Designing a minibinder for bacterial small ribosomal subunit protein bS20

Target sequence: MALKSKSVQKRHKQSQVRRLRNKVAKSSARTCAKKFIAAVHANNKADAEARLRELCKELDTAGGKGILTKNAVSRKKSRMMKLYNVSFADAK

Starting binder: SEEEELRRTRLTQLRIVRDNIEKIREYVRKAKEKGPESLSGEMKLLIEKAKYLGELIADKVMDEFPDDELLKMLVKDFRRVYEELMRLIREAQQ

Structure prediction before any mutation:
């Protein structure tokens, strides 16, 4: 099989574009998560809150693009919200 | 190789984190036998944070492309939480 058909070549190009788009979107979500965790590490509540808002927006965007399932988005958001709450809650 | 050494380091860190979480679970079990006031509010918050950090560390160790800088921050946070919890436990046993 020396040459691929036009249909196969088109599907291959479209698949590569999707893979790159998904990689960029996943990288953006990882960067947002890293910034949030760094704010928690620095014990900076105001920065952590702002970064959590940005992270949740990026996760919702990834869900809307089909890069993450709705369940994966919900679990990731819930986990990071819980981390924020336990990190900055008052002890009683 | 360098890649294999990093992989071994990540798995070792995860094992240590899991061992420490099991020690926390044992303490919580024993504390429940003594009554609810044996766990302070501060202890409860540290226990919850340690558990969530442990889950997050496990998830990030298992990523297809692990982020070692992120893992380092998470492990540092876990150690800080764990050491503070152990300090409170030792004071309560005094």

All structures and outcomes here are computed rather than measured, so every effect on binding is a prediction.

1. Q: The starting binder is the first reference. What follows from swapping its G to S at position 54, which has no steady target contact, and L to V at position 70, which rests on target K34 and I37? A: A large predicted gain makes this the new reference. Valine keeps both partners and serine finds none, while binder M73 shifts from target K34 to H41. These contacts do not explain so large a gain, and neither swap can be credited alone.

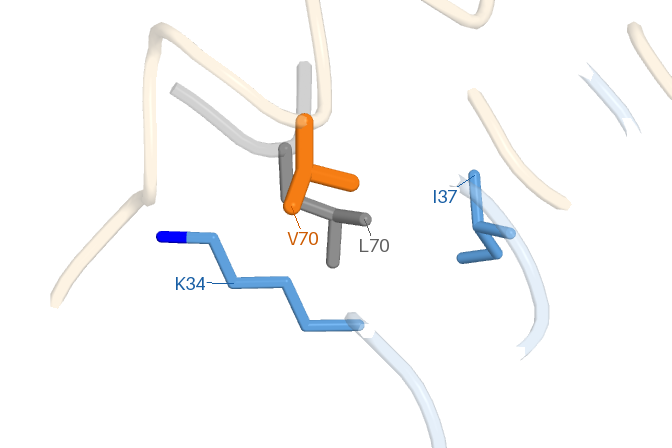
L to V at binder position 70, with the old side chain gray, the new one orange, and target K34 and I37 blue. In every panel, a dashed line is a polar contact in that particular model; the text follows the consensus of the predictions, so the two can differ.

2. Q: Binder E48 and R80 only graze target V86 and H41, respectively. How do E to D at position 48 and R to Q at position 80 fare? A: The pair is predicted to weaken binding, and the reference stands. Neither shorter side chain keeps a steady contact, so reach may matter even at the edge of the interface.

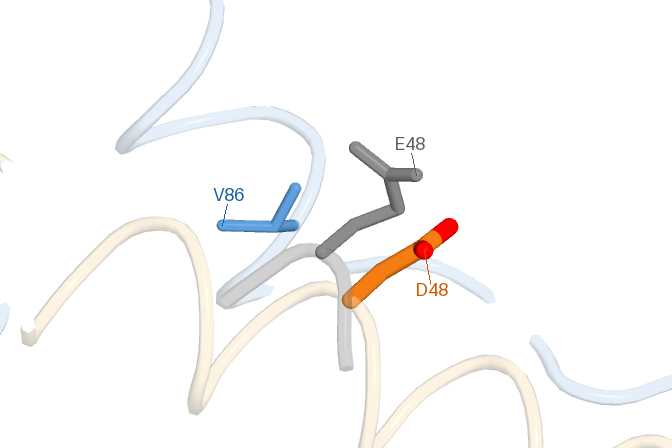
E to D at binder position 48, with target V86.

3. Q: Binder E69 forms a salt bridge with target K34. What does E to Q at position 69 do? A: The calculation disfavors it. Glutamine lies against target K34 and hydrogen-bonds to it, while binder L53 loses target L83. A neutral amide is probably a poorer partner for lysine than a carboxylate is.

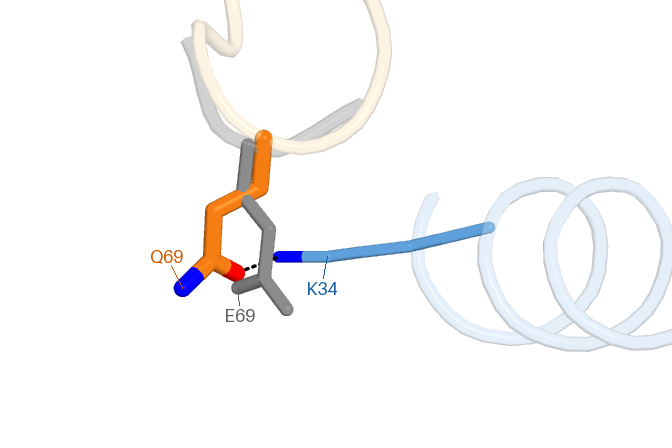
E to Q at binder position 69, with target K34.

4. Q: Binder L45 touches target A89 and A91, binder D59 and E69 pair with target R79 and K34, and binder R80 brushes target H41. What comes of L to Q at position 45, D to L at 59, E to K at 69 and R to W at 80? A: The set is predicted to destabilize the complex greatly. The binder can no longer be placed reliably. Removing two acids that face basic residues is a plausible cause, though no swap is isolated.

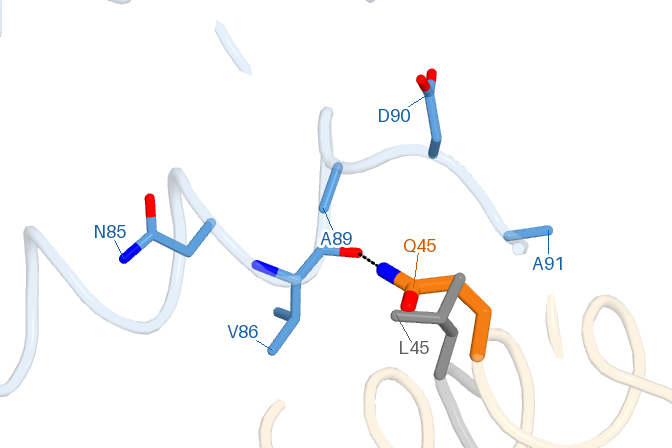
L to Q at binder position 45, with target V86, A89 and A91.

5. Q: Binder K49 lies along target L83, V86 and S87. What is the effect of K to N at position 49? A: The predicted loss is large, and no dependable bound arrangement emerges. Lysine's long hydrocarbon stem probably covers this mostly nonpolar patch in a way that short, polar asparagine cannot.

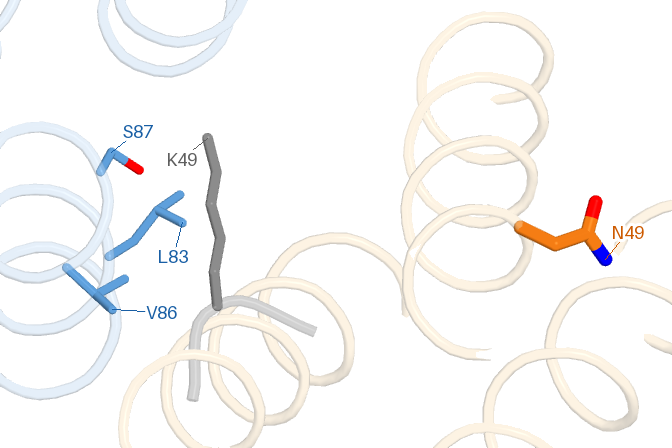
K to N at binder position 49, overlaid on the reference pose, with target L83, V86 and S87.

6. Q: Binder E55 makes a salt bridge to target R79, and binder R80 skims target H41. What happens with E to D at position 55 and R to G at position 80? A: Binding is predicted to weaken. Neither new residue holds a target contact, and binder L53 and L56 lose target L83 and M80. Aspartate may be too short for the bridge, and glycine may loosen its helix.

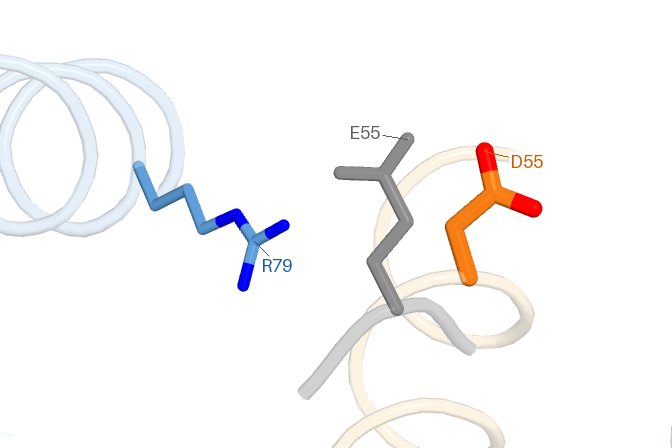
E to D at binder position 55, with target R79.

7. Q: Binder L45 meets target A89 and A91, binder Y52 meets target K82 and V86, and binder E55 and D77 bond with target R79 and H41. What about L to F at position 45, Y to Q at 52, E to Q at 55 and D to L at 77? A: This trial is strongly disfavored by the calculation. All four positions still touch the target, but the salt bridge from 55 and the hydrogen bond from 77 vanish, and binder K60 sits near the like-charged target K76. Poorer polar pairing may be responsible.

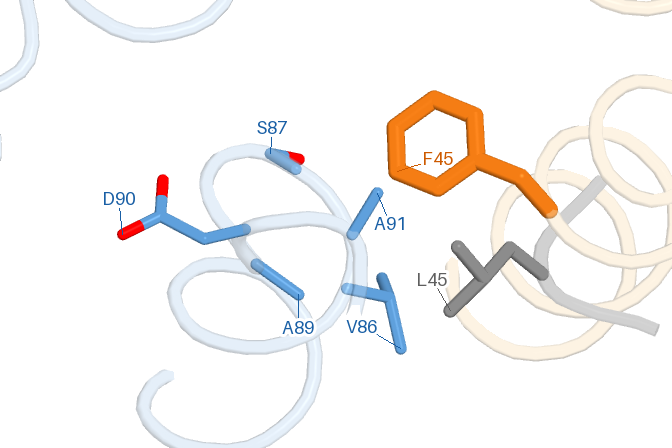
L to F at binder position 45, with target V86, S87, A89 and A91.

8. Q: Binder K44 has no steady target partner, while binder V70 sits against target K34 and I37. How do K to R at position 44 and V to L at position 70 fare? A: Together they bring a large predicted loss. Arginine stays unengaged, and leucine touches target A33 and K34 but not I37. That shift may fit poorly in this particular binder, but the two swaps cannot be separated.

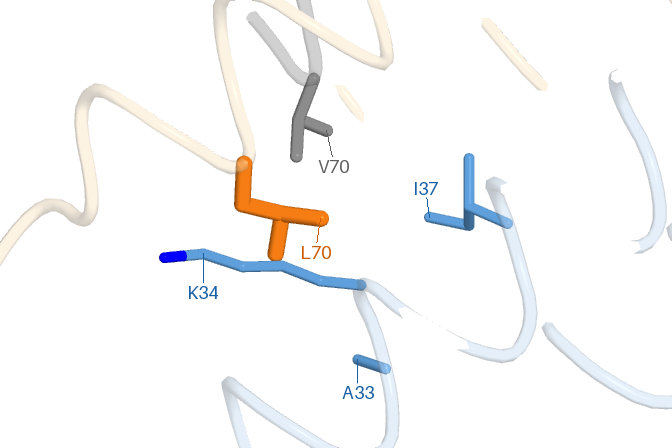
V to L at binder position 70, with target A33, K34 and I37.

9. Q: What does K to W at position 49 do, where the binder's lysine covers target L83, V86 and S87? A: It is predicted to weaken binding sharply, leaving the binder's placement uncertain. Since asparagine also loses, the site seems to need a long, slender, flexible side chain, and perhaps its charge.

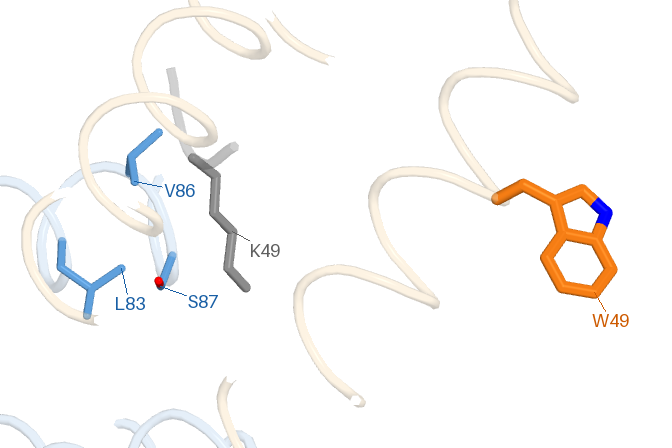
K to W at binder position 49, overlaid on the reference pose, with target L83, V86 and S87.

10. Q: Binder L45 nestles against target A89 and A91. What follows from L to H at position 45? A: The swap is predicted to destabilize the complex. Histidine retains only target A91, and binder L53 parts from target L83. The two alanines probably suit an aliphatic neighbor better than a polar ring.

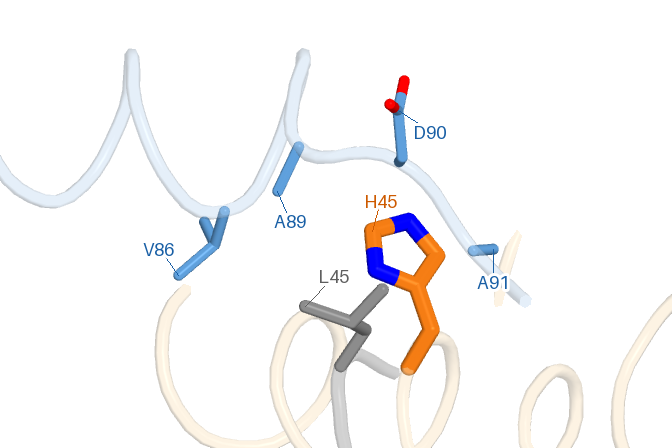
L to H at binder position 45, with target A89 and A91.

11. Q: Binder L53 contacts target L83, and binder L74 contacts target I37. What comes of L to M at position 53 and L to F at position 74? A: The calculation heavily disfavors the pair and yields no trustworthy complex. Both replacements are hydrophobic, which suggests that shape matters at one or both positions.

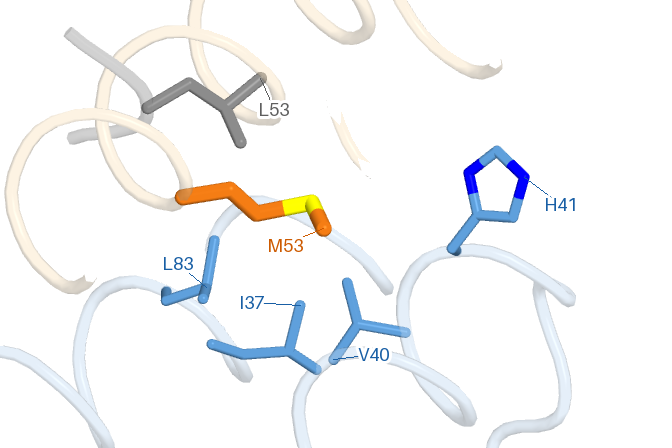
L to M at binder position 53, with target I37, V40, H41 and L83.

12. Q: Binder L45 touches target A89 and A91, binder D67 pairs with target K34, binder M73 meets target A38 and H41, and binder D77 hydrogen-bonds to that histidine. What about L to K at position 45, D to R at 67, M to R at 73 and D to P at 77? A: A large predicted loss results, with no reliable binding geometry. The basic target may repel three new positive side chains, and proline may disrupt the binder's third helix.

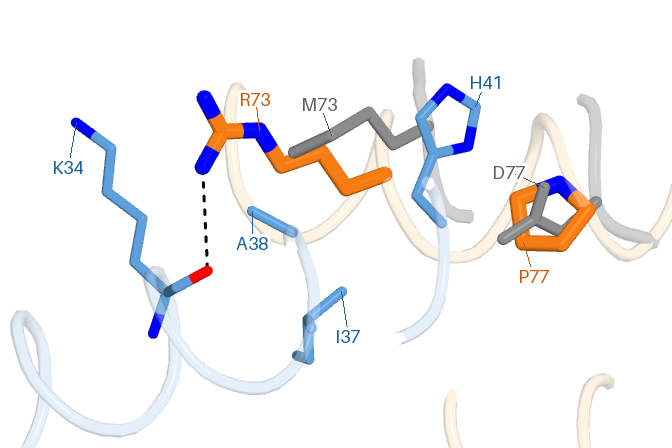
M to R at binder position 73 and D to P at 77, with target K34, I37, A38 and H41.

13. Q: Binder K60 just reaches target I37, and binder V70 rests on target K34 and I37. What happens with K to Y at position 60 and V to D at position 70? A: Binding is predicted to weaken greatly, and the new contacts cannot be read with confidence. Burying a charge against target I37 is a likely cost, though tyrosine's bulk may contribute.

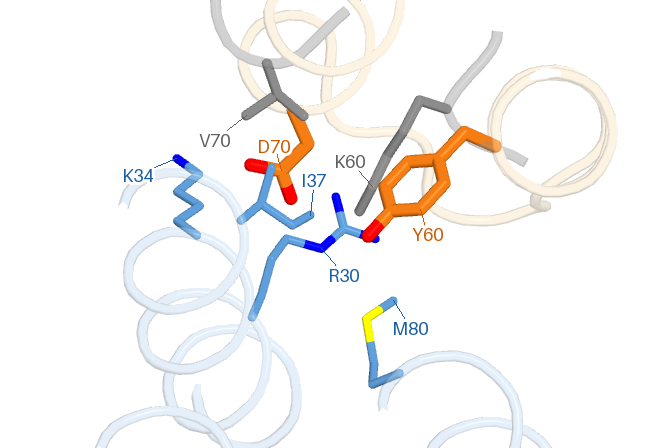
V to D at binder position 70 and K to Y at 60, with target R30, K34, I37 and M80.

14. Q: Binder L56 leans on target M80. What is the effect of L to I at position 56? A: It is predicted to stabilize the complex and enters the reference. Isoleucine touches both target M80 and L83, and binder D59 gains a salt bridge to target R75. Branching nearer the backbone may fit this nonpolar surface better.

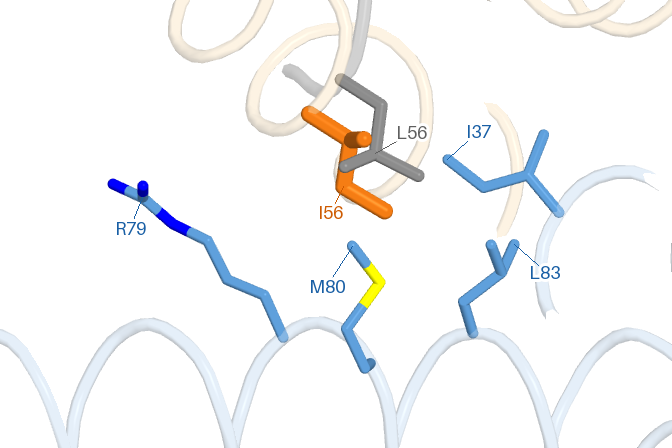
L to I at binder position 56, with target I37, R79, M80 and L83.

15. Q: Binder K32 has no steady contact, binder K60 grazes target A33 and I37, binder V70 meets target K34 and I37, and binder D77 hydrogen-bonds to target H41. How do K to E at position 32, K to E at 60, V to L at 70 and D to E at 77 fare? A: The calculation favors the set, and all four swaps join the reference. Binder E60 and D63 form salt bridges with target R30, binder L70 touches target R30, A33 and K34, and binder E77 keeps the hydrogen bond. The new charge pairs may explain why leucine is accommodated here, unlike in trial 8, but no swap is tested alone.

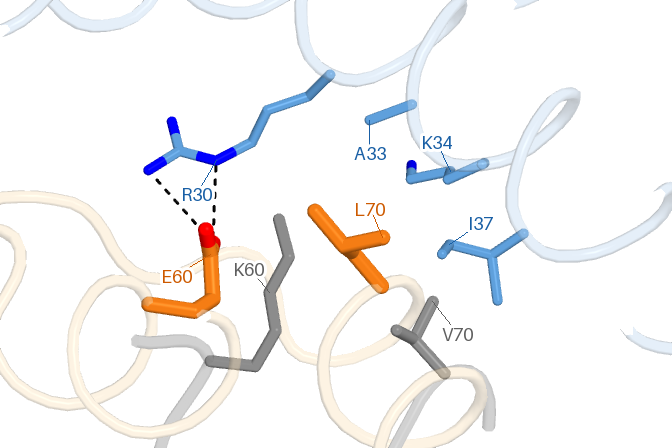
V to L at binder position 70 and K to E at 60, with target R30, A33, K34 and I37.

16. Q: Binder I56 contacts target R79, M80 and L83, while binder K44, K72 and E83 lack steady target partners. What follows from K to R at position 44, I to W at 56, K to R at 72 and E to R at 83? A: Predicted binding is about the same, so the reference stays. Tryptophan adds target A33 and F36 but gives up R79, and the arginines remain unengaged. There appears to be room for a large ring, without a clear benefit.

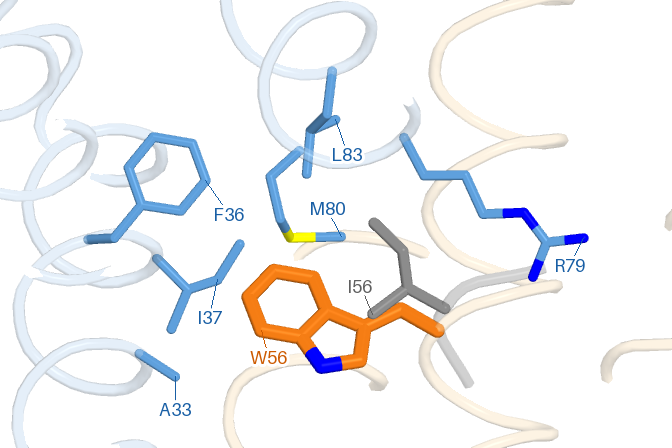
I to W at binder position 56, with target A33, F36, R79, M80 and L83.

17. Q: Binder I56 again touches target R79, M80 and L83, binder K76 lies against target H41, and binder E32 and E83 make no lasting contact. What comes of E to K at position 32, I to W at 56, K to R at 76 and E to R at 83? A: The calculation is essentially indifferent, and the reference is kept. Tryptophan reaches target A33, F36, I37, M80 and L83, binder R76 keeps target H41, and the other two stay unengaged. The wider contact may be offset by losing the touch on target R79, or by the added positive charge.

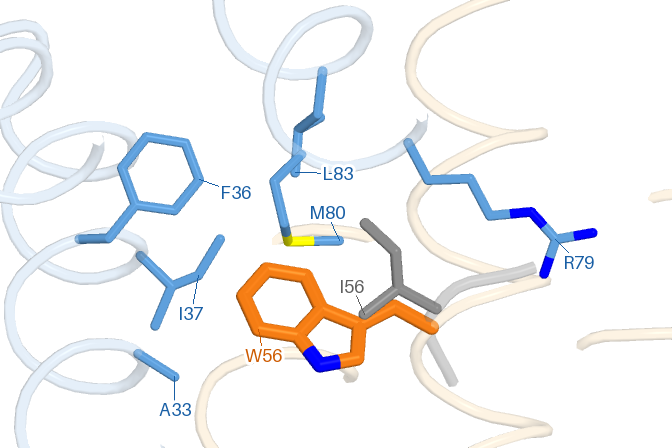
I to W at binder position 56, with target A33, F36, I37, M80 and L83.

The best design overall comes from trial 15 and is a large predicted gain over the start. It carries E32, S54, I56, E60 and E77, with position 70 back at its original leucine.

Final binder: SEEEELRRTRLTQLRIVRDNIEKIREYVRKAEEKGPESLSGEMKLLIEKAKYLSEIIADEVMDEFPDDELLKMLVKEFRRVYEELMRLIREAQQ

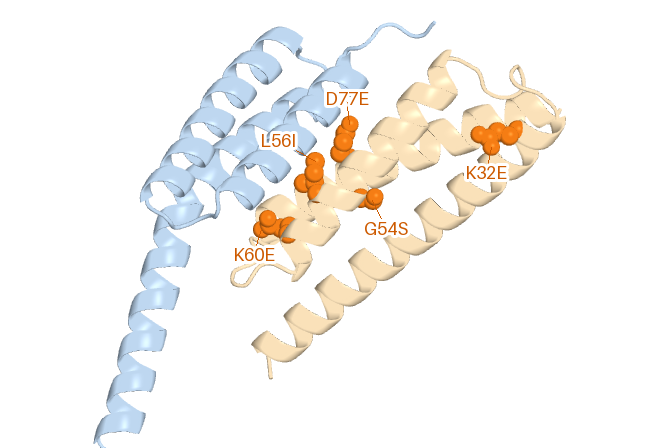
The final complex, with the target pale blue, the binder pale orange and side chains that differ from the start as orange spheres.

The predictions favor a binder with closely fitted nonpolar side chains bordered by acids. On its second helix, that means aliphatic L45 at target A89 and A91, long, flexible K49 and aromatic Y52 across target L83 and V86, and hydrophobic L53 and I56 at the patch formed by target M80 and L83. On its third helix, nonpolar residues at 70, 73 and 74 cover target K34, I37 and A38, with the choice of valine or leucine at 70 apparently depending on context. Binder acids at 55 and 59 face target R79, those at 60 and 63 face target R30, those at 67 and 69 face target K34, and one at 77 hydrogen-bonds to target H41.

Single swaps argue against asparagine or tryptophan at binder position 49, histidine at 45 and a neutral amide at 69. Combined swaps suggest, less firmly, avoiding the loss of paired acids, positive charge opposite the target's basic residues, a charge at 70, reshaping the leucines at 53 and 74, and proline or glycine in the third helix.